Side-chain swaps in a nanobody against a DUF930 protein

A lone tyrosine stood out in the target site, the only aromatic side chain among lysines, arginines and mostly small or aliphatic residues. The target was a DUF930 domain-containing protein from Hyphomicrobiales, and the binder was a nanobody. All structures were modeled, so every effect on binding was a prediction rather than a measurement.

Target sequence: MRRLACALALLLSSAPCSAADAGLAASLRRLEPETRFHQLCDIETMRRIQEEGGPLKPDRMVMDAIRPATATGDTLSGSGAAIRSGGKWYRLAFSCRATGDRMRVLALTYRVGAAIPQKDWESYGLWR

Starting nanobody: QVQLQESGGGLVQAGGSLRLSCAASGSTSGIDKVGWYRQAPGKQRELLASIYSDGDTLYADSVKDRFTISRDNAKNTVYLQINSLKPEDTAVYYCNSILDDDDGDFYDYWGQGTQVTVSS

This is the structural model for those sequences.
């Protein structure tokens, strides 16, 4: 599976399979599939926001801050997530489709919303 | 429901400036964030600047020295001042508004875009 994902990435996306990617893969394999799905989508969402080069540089994501994410088939989505950037939390909606083994993201879209007022952080499980 | 109308684009020589406007109408009192994006042909849409309901602003590093976002609440209009324009700034510029609801959902609305073309 890892070699197939790397070959597919090299042939279709030109993305290199680095030692960091292999380490991430080993870490993800140790997780139960549902947790792996959540962790994979968190990591990829933050990575893409950072790679976008925009104003936000997320260092944390909480997928179920305002409400739980929903998995249907190979797609994990949620409209009540949050990301932290520069000491503030921002609302996040996302849709993340992954391979059946939950090791690679096939498609990801996201929208970043407004800052979450600090008075609401505790009730959403968010911190300073 | 919010409607957004961009204006102020056009053809400008390198080194020039434009002020883009994003006029909002409809249920505008609930807008929590307005962002300016651009999309060049063949590229992904990128967020350039945001202004939040509390007045905070954020900028992408690539434009922070040349672009300024501001708001005129009396006119329900958000501006993007774009200075020292370069040919690589050529793109369709879009504004986007975000309205958060009490249940944790949010809705976004987009304008149709305004073209900025920078000639050398």
């Amino acid at each position: 599976m890892r070699r197939l994902a790397c070959a597919l990435a090299l042939l279709l996306s030109s993305a290199p399979c680095s030692a960091a990617d292999a380490g991430l893969a080993a870490s993800l394999r140790r997780l139960e599939p549902e947790t792996r799905f959540h962790q994979l989508c968190d990591i990829e969402t933050m990575r893409r926001i950072q790679e976008e080069g925009g104003p936000l540089k997320p260092d944390r994501m909480v997928m179920d801050a305002i409400r739980p994410a929903t998995a249907t088939g190979d797609t994990l989505s949620g409209s009540g997530a949050a990301i932290r950037s520069g000491g503030k939390w921002y609302r996040l909606a996302f849709s993340c489709r992954a391979t059946g083994d939950r090791m690679r993201v096939l498609a990801l879209t996201y929208r970043v919303g407004a800052a979450i007022p600090q008075k609401d952080w505790e009730s959403y499980g968010l911190w300073r | 429901q919010v409607q957004l109308q961009e204006s102020g684009g056009g053809l400008v020589q390198a080194g020039g400036s434009l002020r883009l406007s994003c006029a909002a109408s409809g249920s505008t009192s609930g807008i929590d964030k307005v962002g300016w994006y651009r999309q060049a042909p063949g590229k992904q849409r990128e967020l350039l600047a945001s202004i939040y309901s509390d007045g905070d602003t954020l900028y992408a590093d690539s434009v922070k020295d040349r672009f300024t976002i501001s708001r005129d609440n009396a006119k329900n209009t958000v501006y993007l001042q774009i200075n020292s324009l370069k040919p690589e700034d050529t793109a369709v510029y879009y504004c986007n508004s975000i309205l958060d609801d009490d249940d944790g959902d949010f809705y976004d609305y987009w304008g149709q875009g305004t073209q900025v073309t920078v000639s050398s």

Numbering ran sequentially along each chain, not by an antibody scheme. Each design was built from and compared with the best so far, called the working design.

1. The D100G swap replaced Asp100 in CDR3, which lay against target Arg91 and formed a salt bridge with it. Once it was made, the binder was predicted to grip the target more loosely than the starting design did. No reliable pose emerged, but glycine probably cost the charge pair and made the loop more flexible.

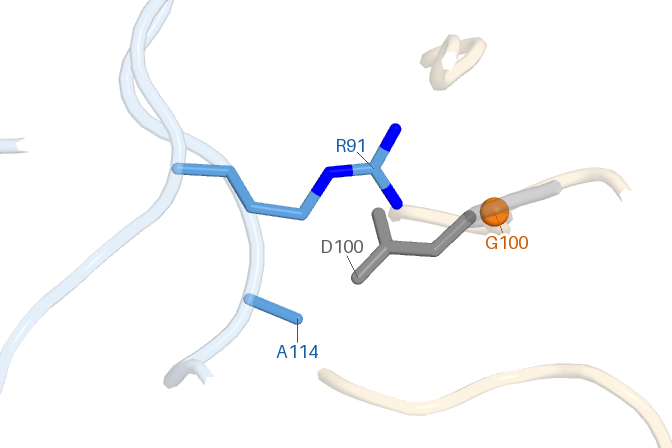
D100G beside target Arg91 and Ala114, with the old side chain gray, the new residue orange and target residues blue. The close-ups each come from a single predicted structure, whose polar contacts are dashed; a bond that most other predictions lack is treated as absent in the text.

2. Y52I changed Tyr52 in CDR2, whose ring rested on target Tyr90 and Ala114. Engineered into the working design, it greatly loosened predicted binding. The binder could not be placed with confidence; presumably a short, branched side chain could not cover the same surface as the ring.

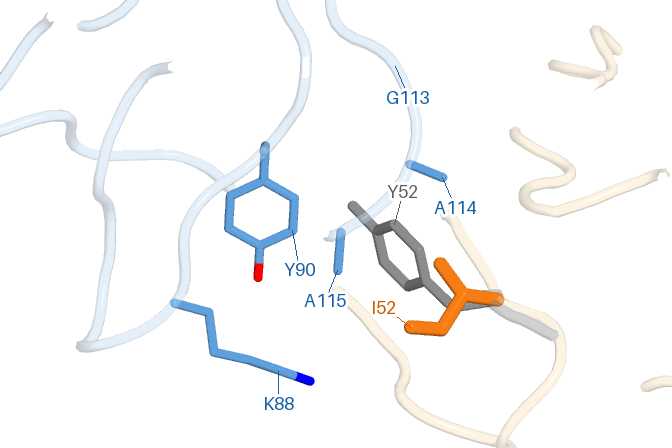
Y52I laid onto the earlier pose, near target Tyr90 and Ala114.

3. F106W and D108E came together in CDR3. Phe106 had nestled against target Arg91, Leu92, Ala93, Arg111 and Gly113, while Asp108 formed a salt bridge with target Arg111. In this variant, modeled recognition of the target was better, and it became the working design. Both new residues kept those partners, although binder Asp32 lost its packing against target Ala114. A broader ring or a longer acid may have helped, but neither swap was tested alone.

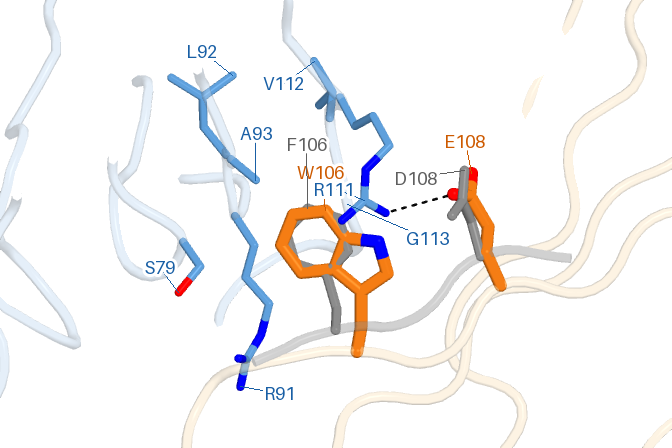
F106W and D108E with target Arg91, Leu92, Ala93, Arg111 and Gly113.

4. D105L replaced Asp105 in CDR3, which had begun in a salt bridge with target Arg67 but now only brushed that residue, Ser79 and Arg91. Our calculations indicated that the swap strongly disfavored complex formation. The pose was uncertain, but leucine likely suited the two nearby arginines less well than even a loosely held acid.

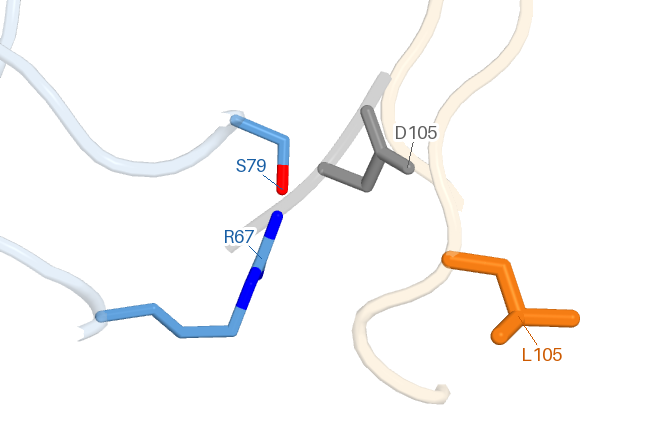
D105L laid onto the earlier pose, near target Arg67 and Ser79.

5. D32N altered Asp32 in CDR1, by then just grazing target Ala114. Once it was introduced, the nanobody became a tighter binder in the prediction, and the swap was kept. Asn32 made the same faint contact, so the contacts did not explain the gain.

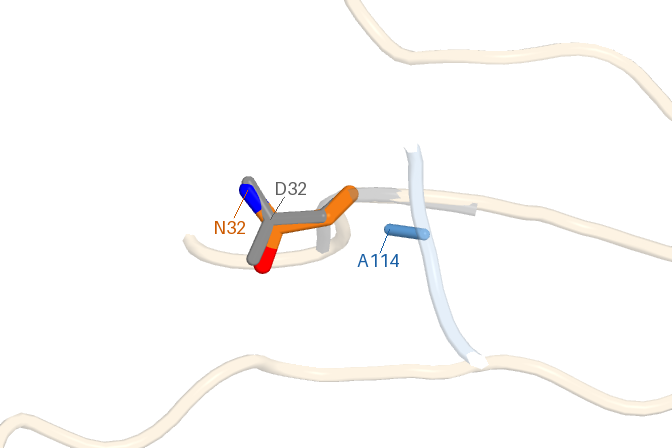
D32N beside target Ala114.

6. K33M replaced Lys33 in CDR1, which leaned on target Ala114. The modeled interface afterward was plausibly more stable, and this swap also joined the working design. Met33 kept the contact, perhaps offering similar reach without bringing a positive charge to an already basic site.

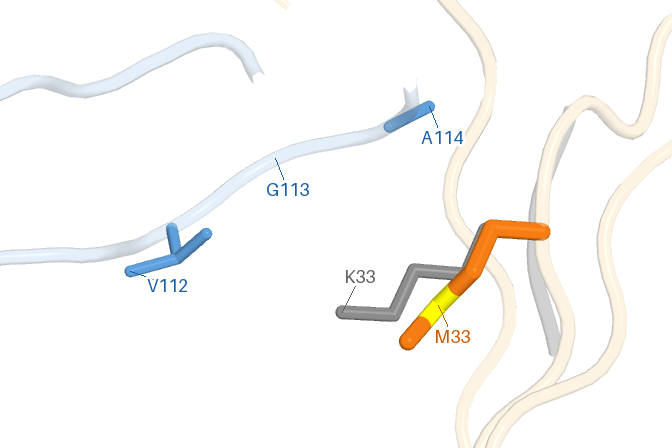
K33M with target Val112, Gly113 and Ala114.

7. I98L changed Ile98 in CDR3, which sat against target Gly113. With this swap, the binder was expected to grip far more loosely than the working design. Leu98 still met the glycine, but binder Met33 lost its packing against target Ala114. Moving the side chain's branch point may have disturbed a close fit shared by the two binder residues.

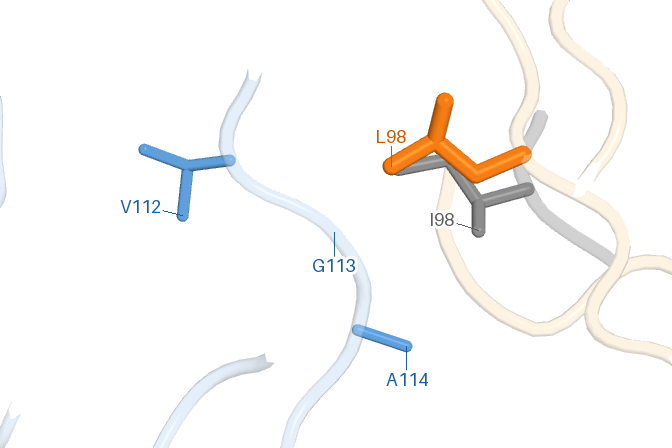
I98L with target Val112, Gly113 and Ala114.

8. Y59R replaced Tyr59 in CDR2, which only skimmed target Pro55. Built into the working design, it sharply loosened computed binding. Arg59 touched the proline just as lightly, so the contacts offered no explanation, though added positive charge may have been unwelcome.

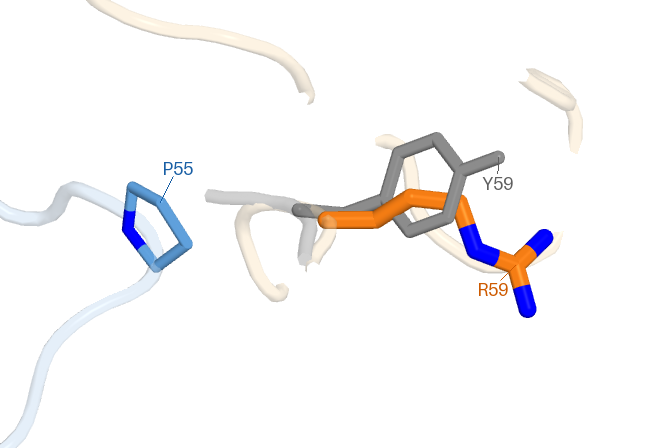
Y59R beside target Pro55.

9. Y52K put lysine in place of binder Tyr52, still resting on target Tyr90 and Ala114. Predicted recognition of the target was far poorer, and no dependable pose was found. With both isoleucine and lysine faring badly, the position seemed to need something tyrosine supplied, probably its flat ring.

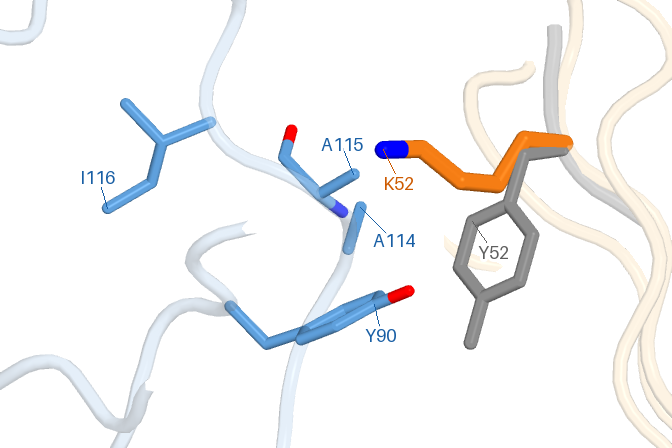
Y52K laid onto the earlier pose, near target Tyr90, Ala114 and Ala115.

10. D103Y changed Asp103 in CDR3, whose backbone formed a hydrogen bond with target Arg67. Our calculations indicated that the swap was about neutral toward complex formation, and it was not carried forward. Tyr103 kept the bond, likely because a backbone contact depends little on the side chain.

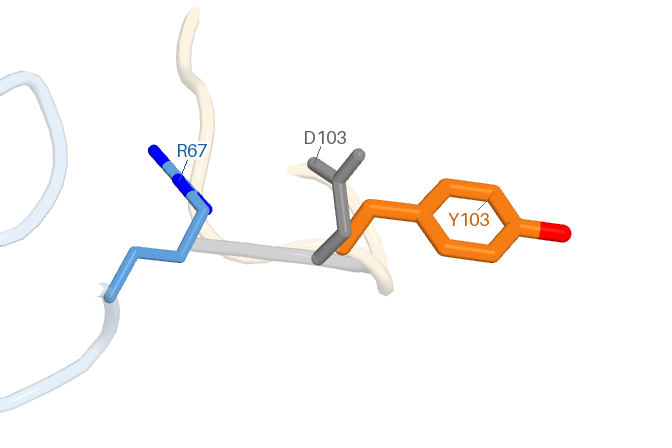
D103Y beside target Arg67.

11. D56Q replaced Asp56, one of two CDR2 acids in salt bridges with target Lys88. Once it was introduced, the nanobody was predicted to be a much weaker binder. Gln56 lay against the lysine and hydrogen-bonded to it, but a neutral amide apparently could not make up for the lost charge pair.

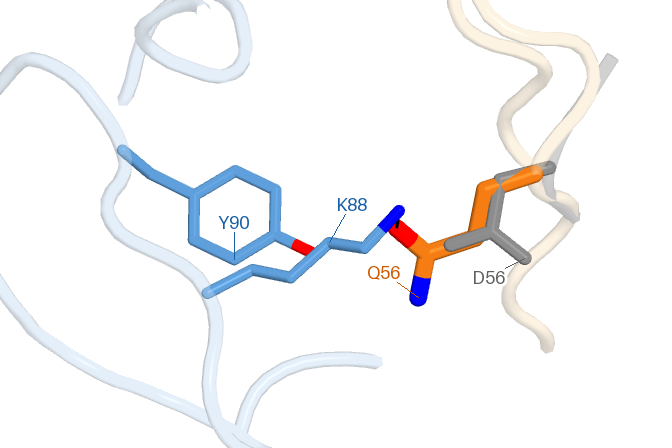
D56Q with target Lys88 and Tyr90.

12. L58Y and Y59F altered neighbors in CDR2: Leu58 pressed against target Pro55 and Tyr90, while Tyr59 grazed the proline. The modeled interface afterward was plausibly far less stable, and its geometry was uncertain. Tyrosine may have crowded the leucine's niche, but that effect could not be separated from losing the hydroxyl at position 59.

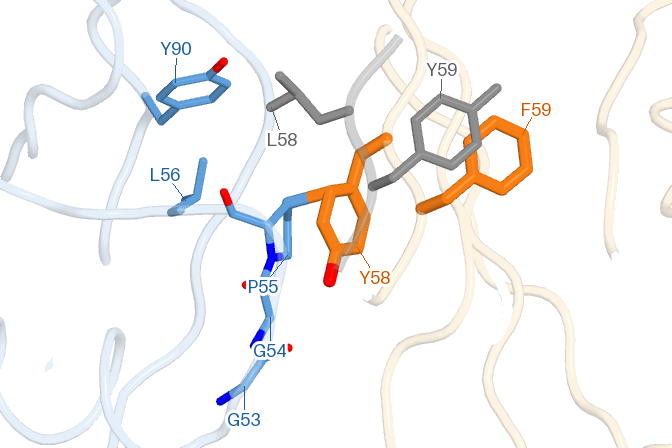
L58Y and Y59F with target Pro55, Leu56 and Tyr90.

13. D54W replaced binder Asp54, the other acid paired with target Lys88. Once it was made, the predicted grip on the target was far looser than that of the working design. No trustworthy pose resulted; lost charge, added bulk or both could have been responsible.

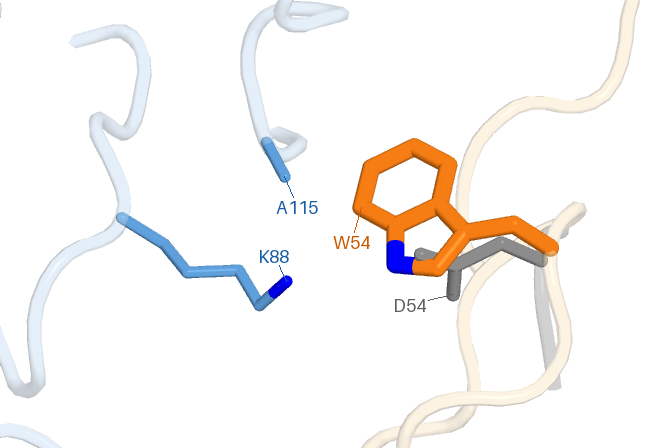
D54W with target Lys88 and Ala115.

14. D54N exchanged the same partner of target Lys88 for an amide of similar size. Engineered into the working design, it greatly loosened predicted binding. Asn54 scarcely reached the lysine, although binder Asn32 and Glu108 gained packing against target Ala114 and Arg111, respectively. Lost charge was thus the likeliest common cause for both swaps at this position.

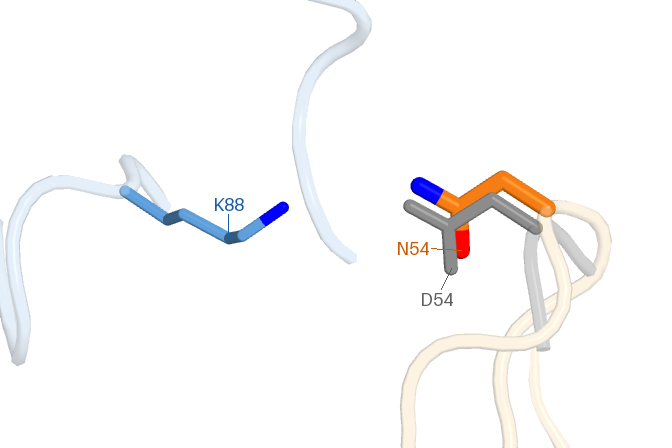
D54N beside target Lys88.

15. I98D put an acid in place of binder Ile98, which covered target Gly113. In this variant, computed recognition of the target was far poorer, and the pose was unresolved. Burying a charge against backbone is usually costly, and the leucine result suggested that isoleucine's shape mattered as well as its hydrophobicity.

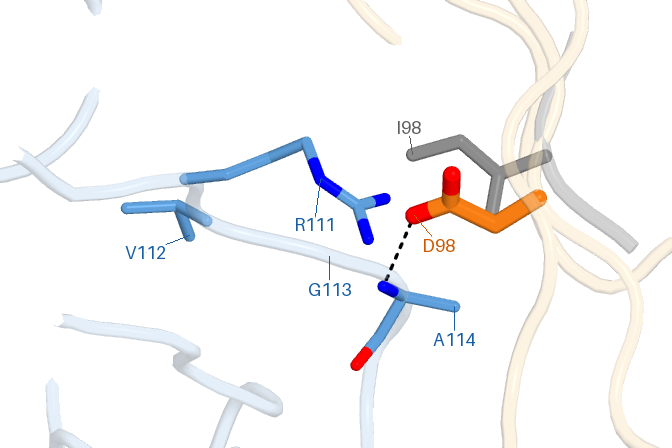
I98D with target Arg111, Val112, Gly113 and Ala114.

16. L58T and D103E changed binder Leu58, seated on target Pro55 and Tyr90, and binder Asp103, bonded through its backbone to target Arg67. Our calculations indicated that the pair strongly disfavored complex formation. No new contacts could be assigned reliably. Since position 103 had tolerated tyrosine, the smaller, more polar Thr58 was the likelier cause, though neither swap was isolated.

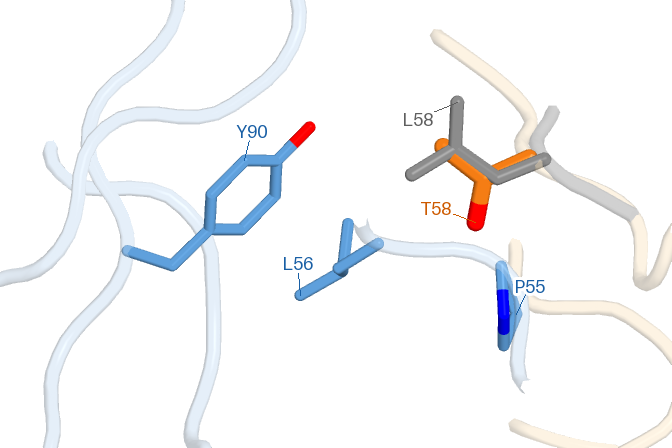
L58T with target Pro55, Leu56 and Tyr90.

The best design overall was the sixth, carrying D32N, K33M, F106W and D108E. It was predicted to bind far better than the start, and its interface was modeled with moderate confidence.

Final nanobody: QVQLQESGGGLVQAGGSLRLSCAASGSTSGINMVGWYRQAPGKQRELLASIYSDGDTLYADSVKDRFTISRDNAKNTVYLQINSLKPEDTAVYYCNSILDDDDGDWYEYWGQGTQVTVSS

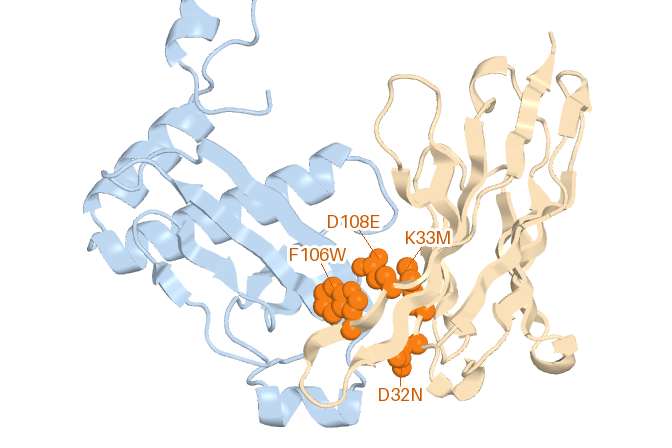
The whole final complex, with the target pale blue, the binder pale orange and side chains that differ from the start as orange spheres.

The predictions favored a binder that met the target's basic residues with acids: Asp54 and Asp56 for target Lys88, Asp100 for target Arg91, and Asp105 for target Arg67. Binder Glu108 and Asp61 also paired with target Arg111 and Lys57, respectively, although the need for those charges was never tested.

For packing, they favored aromatic Tyr52 on target Tyr90 and Ala114, medium-sized aliphatic Leu58 on target Pro55 and Tyr90, and beta-branched Ile98 on target Gly113. The broad ring of Trp106 across the target's strands was favored in combination with Glu108. In CDR1, neutral Asn32 and Met33 were preferred to the charged originals, while position 103 in CDR3 accepted either aspartate or tyrosine. The swaps to avoid were those that neutralized an acid facing a target lysine or arginine, reshaped the packing residues at binder positions 52, 98 and probably 58, or placed arginine at position 59.